# Tuning a nanobody against 6-carboxy-5,6,7,8-tetrahydropterin synthase

A surface that mixes charged groups with tyrosine rings and glutamine amides poses a chemical problem: a binder must cover the nonpolar patches without burying polar atoms that lack a partner. Such is the largely helical site considered here, on 6-carboxy-5,6,7,8-tetrahydropterin synthase from Candidatus Thioglobus sp. All structures and binding effects below are calculated, not measured.

Target sequence: MFVLKIVTDFASAHSLRDYPGDCARLHGHNWTVEMLVESEVLNDVGIAIDFREIKKQTKAVAKRLDHQYLNDIAPFDKLNPTAENIAKYFYEEVGQLINNQDVRVREVIIWETSRASVSYSQGKS

Starting nanobody: QVQLVESGGGLVQAEGSLRLSCLVSGDISDIYGMGWYRQAPGKQREFVARISAYGYITYADSVRGRFTISKDNSKKTLYLQMGSLQPEDTAVYYCRLNSRRDYWGQGTQVTVSS

The predicted pose of the binder on its target:
């Protein structure tokens, strides 16, 4: 099993609806996105999937959120823009772009700060 | 278990319209998105349109402005409204459902005559 990882980022503002702390007010983060993709198959040159392809699709999804107030854009106009929901958003949106019979998104890690992250994956148990 | 059944294909003259349907049956969770692909004789299967679980829609450049993808969750049906059809749109059209596994329909033939 090969696991490929790329790291990218975006900057956005959000506020957490129905939250009793300071995060209920408008504030911003420089979000770090770690995209982990798995495969058991290599091509003729020994590559599972090009890192540029993972990076391209992850950046395309990140561009939807970059320099935005997340609460104003779908799906976060209805879904609370928590780190958990952002992680799931990247997992599903990048997955539908790159997943095939050989390659699939394994895990997404969203860093809200340099010291706090959320991981989303679908269990194989 | 999960099946995708396309319908609505046929023979149509250039500049005509067709609406393709894809009925999803079976028990499936964690749908990441659905889409349409097509394959002309002697060519590779190519992307046409997709709609993600969160409703983000993408079209191939060759169909943008002419085709419209939509879904009806209550009927478990994906649609492709095809307008301004041209002979180069002639292909077998496949429904794809993205989840942890890929699911493909058997395809429906679309033939556009000049």
């Amino acid at each position: 099993m090969f696991v490929l990882k790329i790291v990218t980022d975006f900057a956005s503002a959000h506020s957490l609806r129905d939250y009793p702390g300071d995060c209920a007010r408008l504030h911003g983060h420089n979000w770090t996105v770690e995209m982990l993709v798995e495969s058991e198959v290599l091509n003729d040159v020994g590559i599972a999937i090009d890192f540029r392809e993972i990076k391209k699709q992850t950046k395309a999804v990140a561009k939807r959120l970059d320099h935005q107030y997340l609460n104003d854009i779908a799906p976060f106009d209805k879904l609370n823009p928590t780190a958990e929901n952002i992680a799931k958003y990247f997992y599903e949106e990048v997955g539908q772009l790159i997943n095939n019979q050989d390659v699939r998104v394994r895990e997404v890690i969203i860093w809200e700060t340099s010291r706090a992250s959320v991981s989303y994956s679908q269990g194989k148990s | 278990q999960v099946q995708l059944v396309e319908s609505g294909g046929g023979l149509v003259q250039a500049e005509g319209s067709l609406r393709l349907s894809c009925l999803v049956s079976g028990d499936i969770s964690d749908i990441y998105g659905m889409g349409w692909y097509r394959q002309a004789p002697g060519k590779q299967r190519e992307f046409v349109a997709r709609i993600s679980a969160y409703g983000y829609i993408t079209y191939a450049d060759s169909v943008r402005g002419r085709f419209t993808i939509s879904k009806d969750n209550s009927k478990k049906t994906l649609y492709l409204q095809m307008g301004s059809l041209q002979p180069e749109d002639t292909a077998v059209y496949y429904c794809r459902l993205n989840s942890r596994r890929d699911y493909w329909g058997q395809g429906t033939q679309v033939t556009v005559s000049s």

Numbering runs sequentially along each chain, with no antibody scheme, and residues belong to the nanobody unless marked as the target's. CDR1, CDR2 and CDR3 are its binding loops. Each mutant is compared with the parent sequence, meaning the best design up to that point.

## Mutant 1

Combining p.Tyr32Gln, p.Tyr54Leu and p.Arg100Asn makes predicted affinity far lower. In the parent sequence, Tyr32 of CDR1 lies against target Tyr91 and Glu92 and hydrogen-bonds to target Gln122, which Arg100 of CDR3 also touches. Tyr54 of CDR2 rests on target Pro75, Tyr89, Glu92 and Glu93, hydrogen-bonding to that Glu92. The mutant cannot be placed reliably. Losing both rings is a plausible cause, but no substitution is isolated.

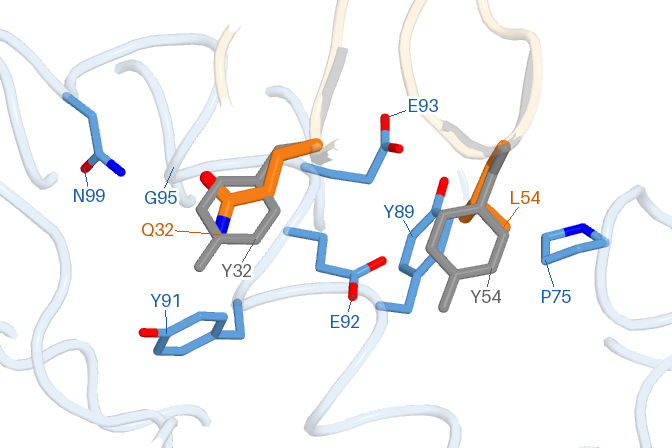
p.Tyr32Gln and p.Tyr54Leu overlaid on the parent's pose near target Tyr89, Tyr91 and Glu92, with old side chains gray, new ones orange and target residues blue. Dashes in these pictures mark polar contacts in a single prediction; the text follows the consensus of the predictions, so the two can differ.

## Mutant 2

On its own, p.Tyr32Ala gives a poorer predicted binder, with no dependable pose. A methyl group can replace neither the ring against target Tyr91 and Glu92 nor the hydroxyl, and this mutant does not show which matters more.

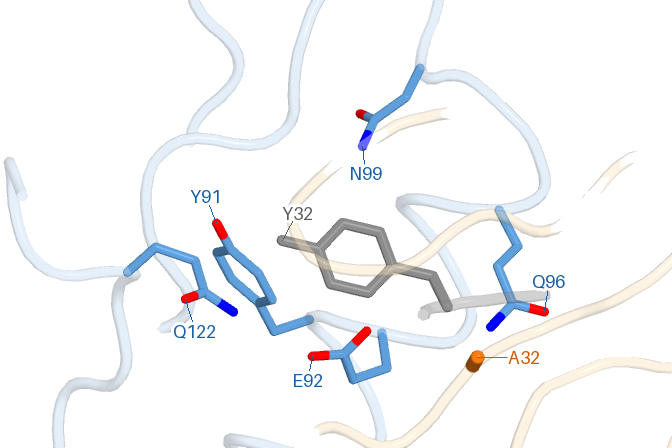
p.Tyr32Ala beside target Tyr91, Glu92 and Gln122.

## Mutant 3

The CDR2 charge reversal p.Arg50Asp leaves predicted affinity about the same. Arg50 leans on target Leu97, whereas Asp50 hydrogen-bonds to target Gln96. Ala53 gains contact with target Glu92, and the backbone at 53 and 54 bonds to target Glu93, but Tyr32 loses its contacts. These shifts may cancel, and the parent sequence stays.

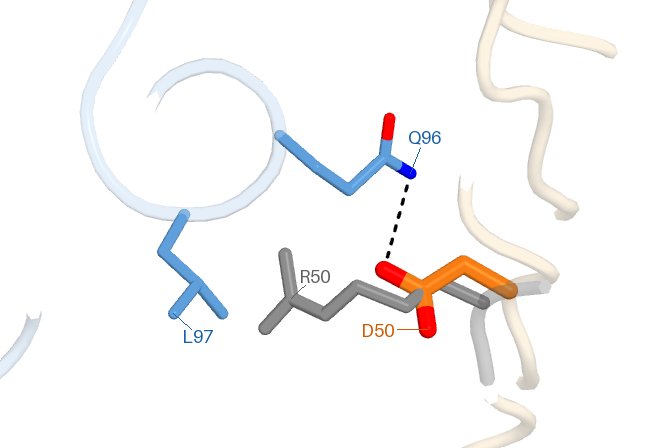
p.Arg50Asp with target Gln96 and Leu97.

## Mutant 4

Together, p.Asp30Ser, p.Ala53Glu and p.Tyr56Phe are disfavored by the calculation. Beforehand, Asp30 of CDR1 touches target Gln122, while in CDR2 Ala53 grazes target Glu93 and Tyr56 rests on target Arg64. The new binding mode is uncertain. Glu53 could be repelled by the target's glutamates, although the other substitutions may contribute.

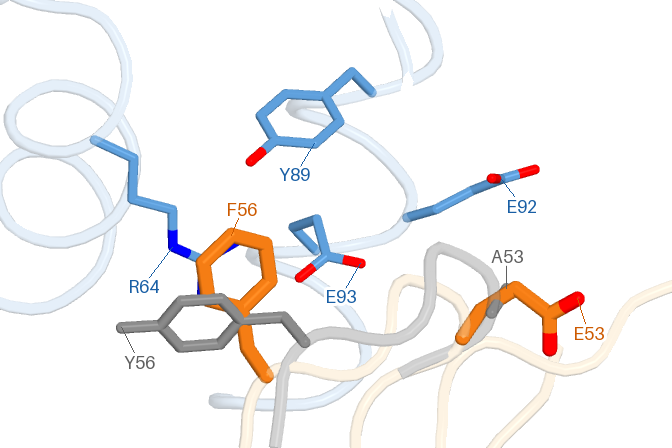
p.Tyr56Phe and p.Ala53Glu near target Arg64, Tyr89, Glu92 and Glu93.

## Mutant 5

In CDR1, p.Ile31Leu is predicted to impair binding, and no trustworthy pose emerges. Ile31 has no persistent target contact, so contacts do not explain this. Its branching may help shape the loop.

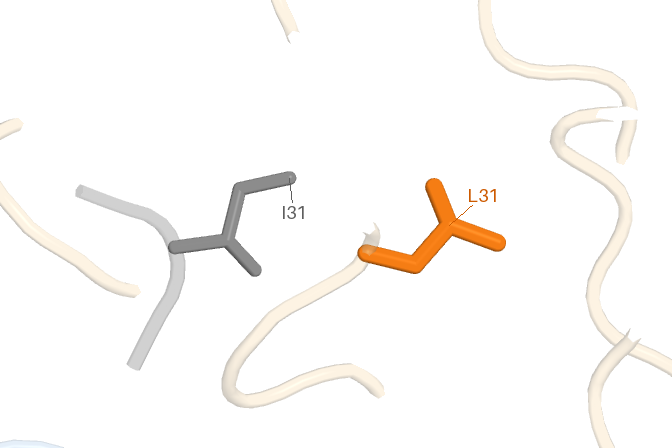
p.Ile31Leu overlaid on the parent's pose, with no target residue close enough to draw.

## Mutant 6

With p.Tyr54Lys, predicted affinity is far lower and the pose becomes unreliable. Lysine might seem a natural partner for target Glu92 and Glu93, but it lacks the flat face that Tyr54 lays on target Pro75 and Tyr89. Shape appears to outweigh charge here, consistent with the leucine in mutant 1.

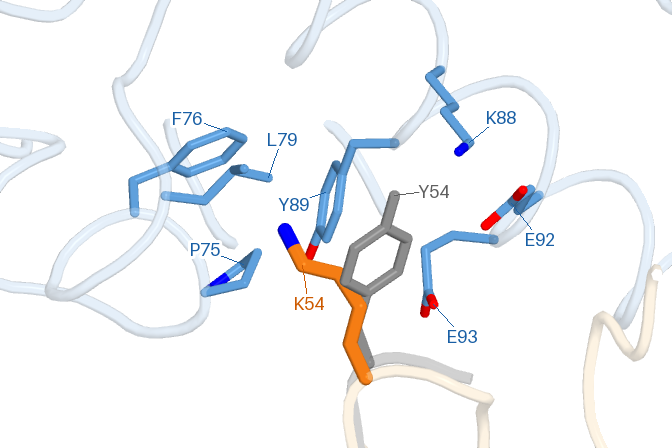
p.Tyr54Lys overlaid on the parent's pose among target Pro75, Tyr89, Glu92 and Glu93.

## Mutant 7

The CDR3 substitution p.Arg96Asn is expected to reduce affinity. Arg96 hydrogen-bonds to the backbone of target Asn99, while the mutant has no well-defined placement. Asparagine gives up both length and positive charge, either of which could matter.

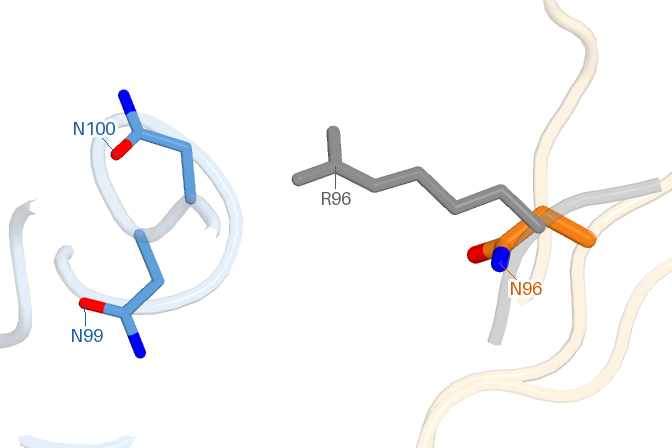
p.Arg96Asn near target Asn99 and Asn100.

## Mutant 8

Introducing p.Asp30His, p.Arg50Gln and p.Tyr56Gln yields a much poorer predicted binder. The original residues touch target Gln122, Leu97 and Arg64, respectively, and their replacements cannot be positioned with confidence. Since position 50 tolerates aspartate, suspicion leans toward the histidine or the lost Tyr56 ring, without proof.

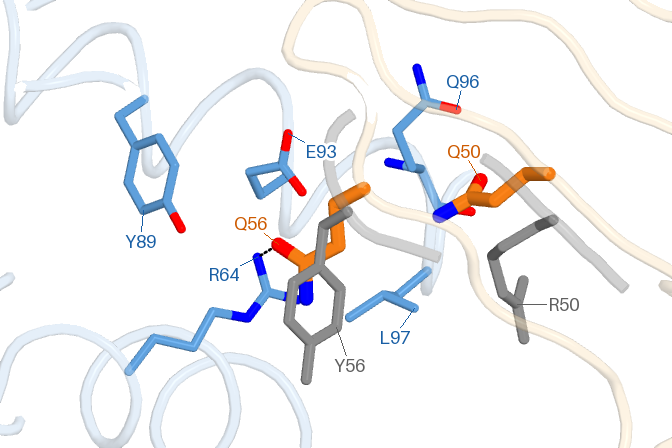
p.Tyr56Gln and p.Arg50Gln near target Arg64, Gln96 and Leu97.

## Mutant 9

Predicted affinity is lower with p.Asp30Leu. Asp30 sits against target Gln122, and no secure pose is found with leucine. A bulky hydrophobic group may be ill suited to this polar edge.

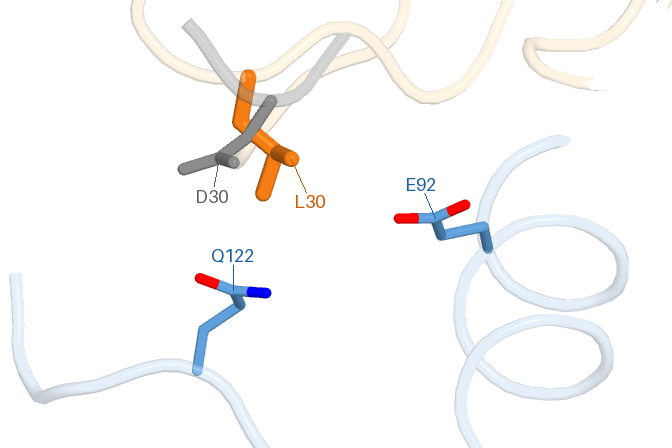
p.Asp30Leu near target Glu92 and Gln122.

## Mutant 10

In CDR3, p.Ser99Asn is predicted to improve binding. Ser99 only brushes target Asn99, whereas the nanobody's new Asn99 hydrogen-bonds to it through its own backbone. Arg100 leaves target Gln122 and forms a salt bridge with target Glu38, despite approaching the like charge of target Arg104. The benefit may therefore come from a repositioned loop more than from the amide itself. This mutant becomes the parent sequence.

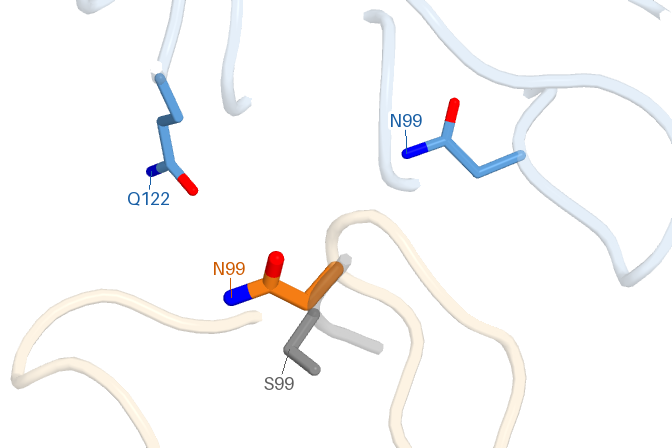
p.Ser99Asn with target Asn99 and Gln122.

## Mutant 11

Tested alone, p.Asp30Ser leaves predicted affinity essentially unchanged. In this background, neither residue holds a lasting target contact. Position 30 seems to accept a small polar side chain without needing a charge, and Asp30 is retained.

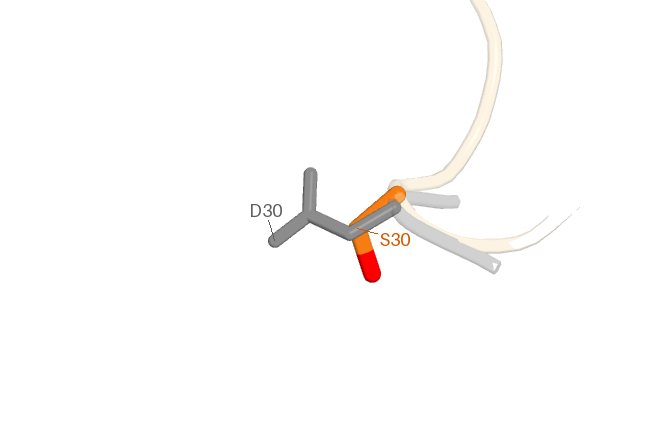
p.Asp30Ser, with no target residue near enough to show.

## Mutant 12

The CDR1 substitution p.Gly33Leu is strongly disfavored by the calculation, leaving no credible pose. Gly33 makes only glancing contact with target Gln96. Leucine probably crowds this close approach or strains a backbone shape that glycine allows.

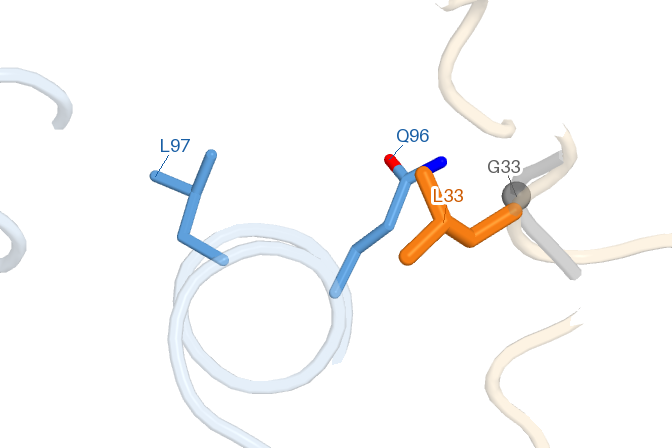
p.Gly33Leu overlaid on the parent's pose beside target Gln96 and Leu97.

## Mutant 13

The combination of p.Tyr32Phe, p.Ala53Ser and p.Gly55Asp gives a far better predicted binder. Tyr32 has no stable contact in the current parent sequence, but Phe32 settles against target Tyr91, Glu92, Gly95, Gln96 and Gln122. Dropping the hydroxyl may let the ring sit more snugly.

In CDR2, Ser53 hydrogen-bonds to target Glu92, where Ala53 offers a backbone bond to target Glu93. Position 55 stays clear of the target, and Arg50 loses a contact with target Gln96. Credit cannot be divided among the substitutions, and all three enter the parent sequence.

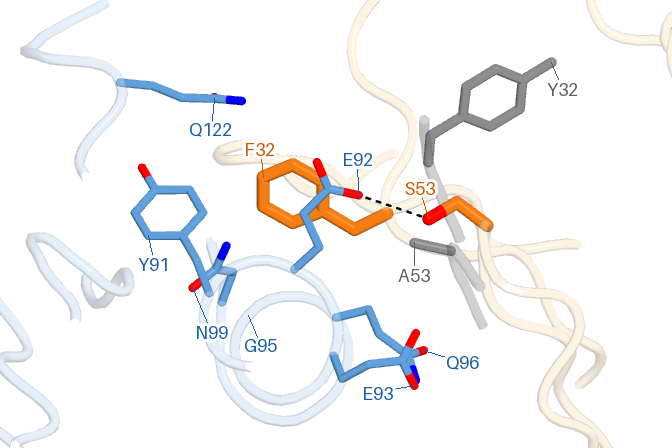
p.Tyr32Phe and p.Ala53Ser among target Tyr91, Glu92, Glu93, Gly95, Gln96 and Gln122.

## Mutant 14

Next, p.Arg50Lys is expected to reduce affinity. Arg50 packs against target Leu97, while Lys50 only skims it and target Gln96. Arg96 also loses its bond to target Asn99, and Asp102 its contact with target Asn100. Because aspartate is tolerated in an earlier background, the likely problem is a looser overall fit, not a strict need for arginine.

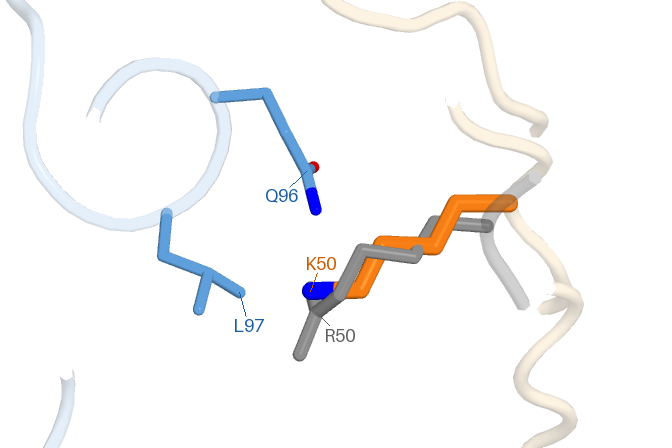
p.Arg50Lys beside target Gln96 and Leu97.

## Mutant 15

Making p.Ser52Ala, p.Ser53Gly and p.Arg100Lys together is predicted to impair binding severely, and the pose is no longer dependable. The CDR2 substitutions remove hydroxyls that bond to target Glu93 and Glu92, respectively. Arg100 pairs with target Glu38, lies against target Arg104, and hydrogen-bonds to target Tyr91 and the backbone of target Val105. Lysine keeps the charge but probably cannot span this network. Any of these losses could contribute.

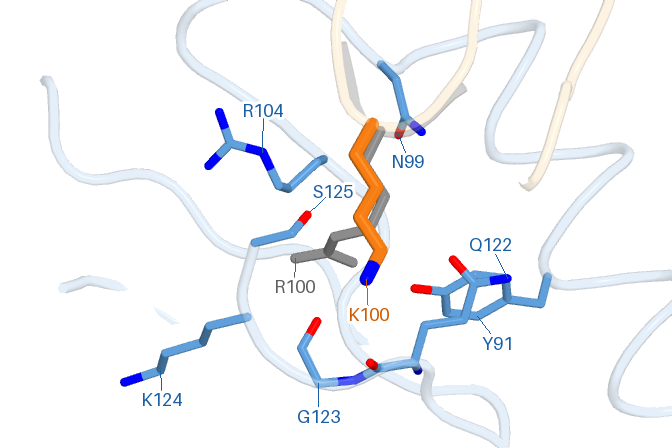
p.Arg100Lys overlaid on the parent's pose near target Tyr91, Arg104 and Gln122.

## Mutant 16

With p.Arg96Lys, predicted affinity is higher. The bond from Arg96 to the backbone of target Asn99 disappears, and Lys96 makes no consistent target contact. Elsewhere, the Ile51 backbone gains a hydrogen bond to target Gln96, and Arg101 meets target Gln101. The effect seems indirect. Set beside the asparagine of mutant 7, it suggests that length or positive charge matters more than the original bond. Lys96 is carried forward.

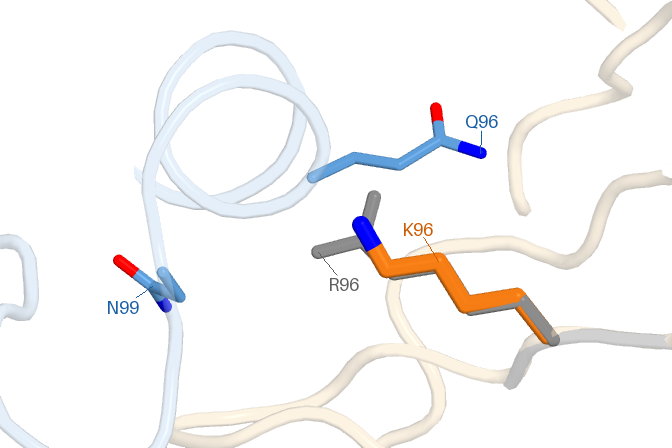
p.Arg96Lys near target Gln96 and Asn99.

## The resulting design

The best design is mutant 16, carrying p.Tyr32Phe, p.Ala53Ser, p.Gly55Asp, p.Arg96Lys and p.Ser99Asn. It has a confidently modelled interface and far higher predicted affinity than the starting nanobody.

Final sequence: QVQLVESGGGLVQAEGSLRLSCLVSGDISDIFGMGWYRQAPGKQREFVARISSYDYITYADSVRGRFTISKDNSKKTLYLQMGSLQPEDTAVYYCKLNNRRDYWGQGTQVTVSS

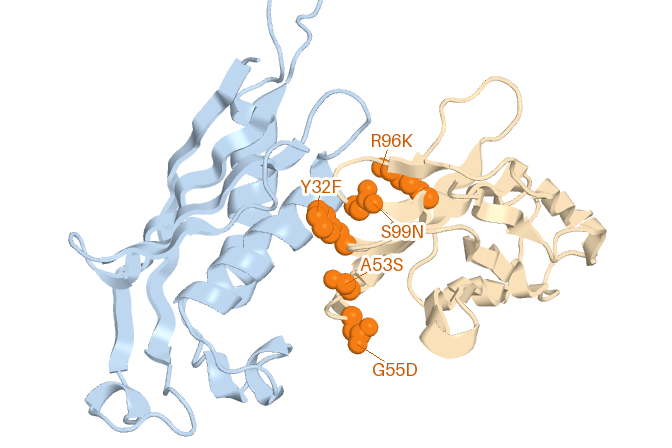
The final complex, with the target pale blue, the nanobody pale orange and side chains that differ from the start as orange spheres.

## What this target wants

The predictions favor aromatic rings against the target's helical face: Phe32 over target Tyr91 to Gln96, and Tyr54 on target Pro75 and Tyr89. Small hydroxyl donors at 52 and 53 suit target Glu93 and Glu92, while Tyr56 covers target Arg64, although none of these three positions is tested alone. Arg50 supplies packing on target Leu97.

In CDR3, the calculations favor a long, positive residue at 96, lysine over arginine, and asparagine at 99. Arg100 reaches target Glu38 and Tyr91, while Asn98, Arg101 and Asp102 engage target Gln96 and the target loop from Asn99 to Gln101.

The predictions argue against removing the rings at 32 or 54, placing leucine at 30, 31 or 33, using lysine at 50, or shortening 96 to asparagine. Even conservative swaps need checking, because their modelled effects can spread to neighboring loops.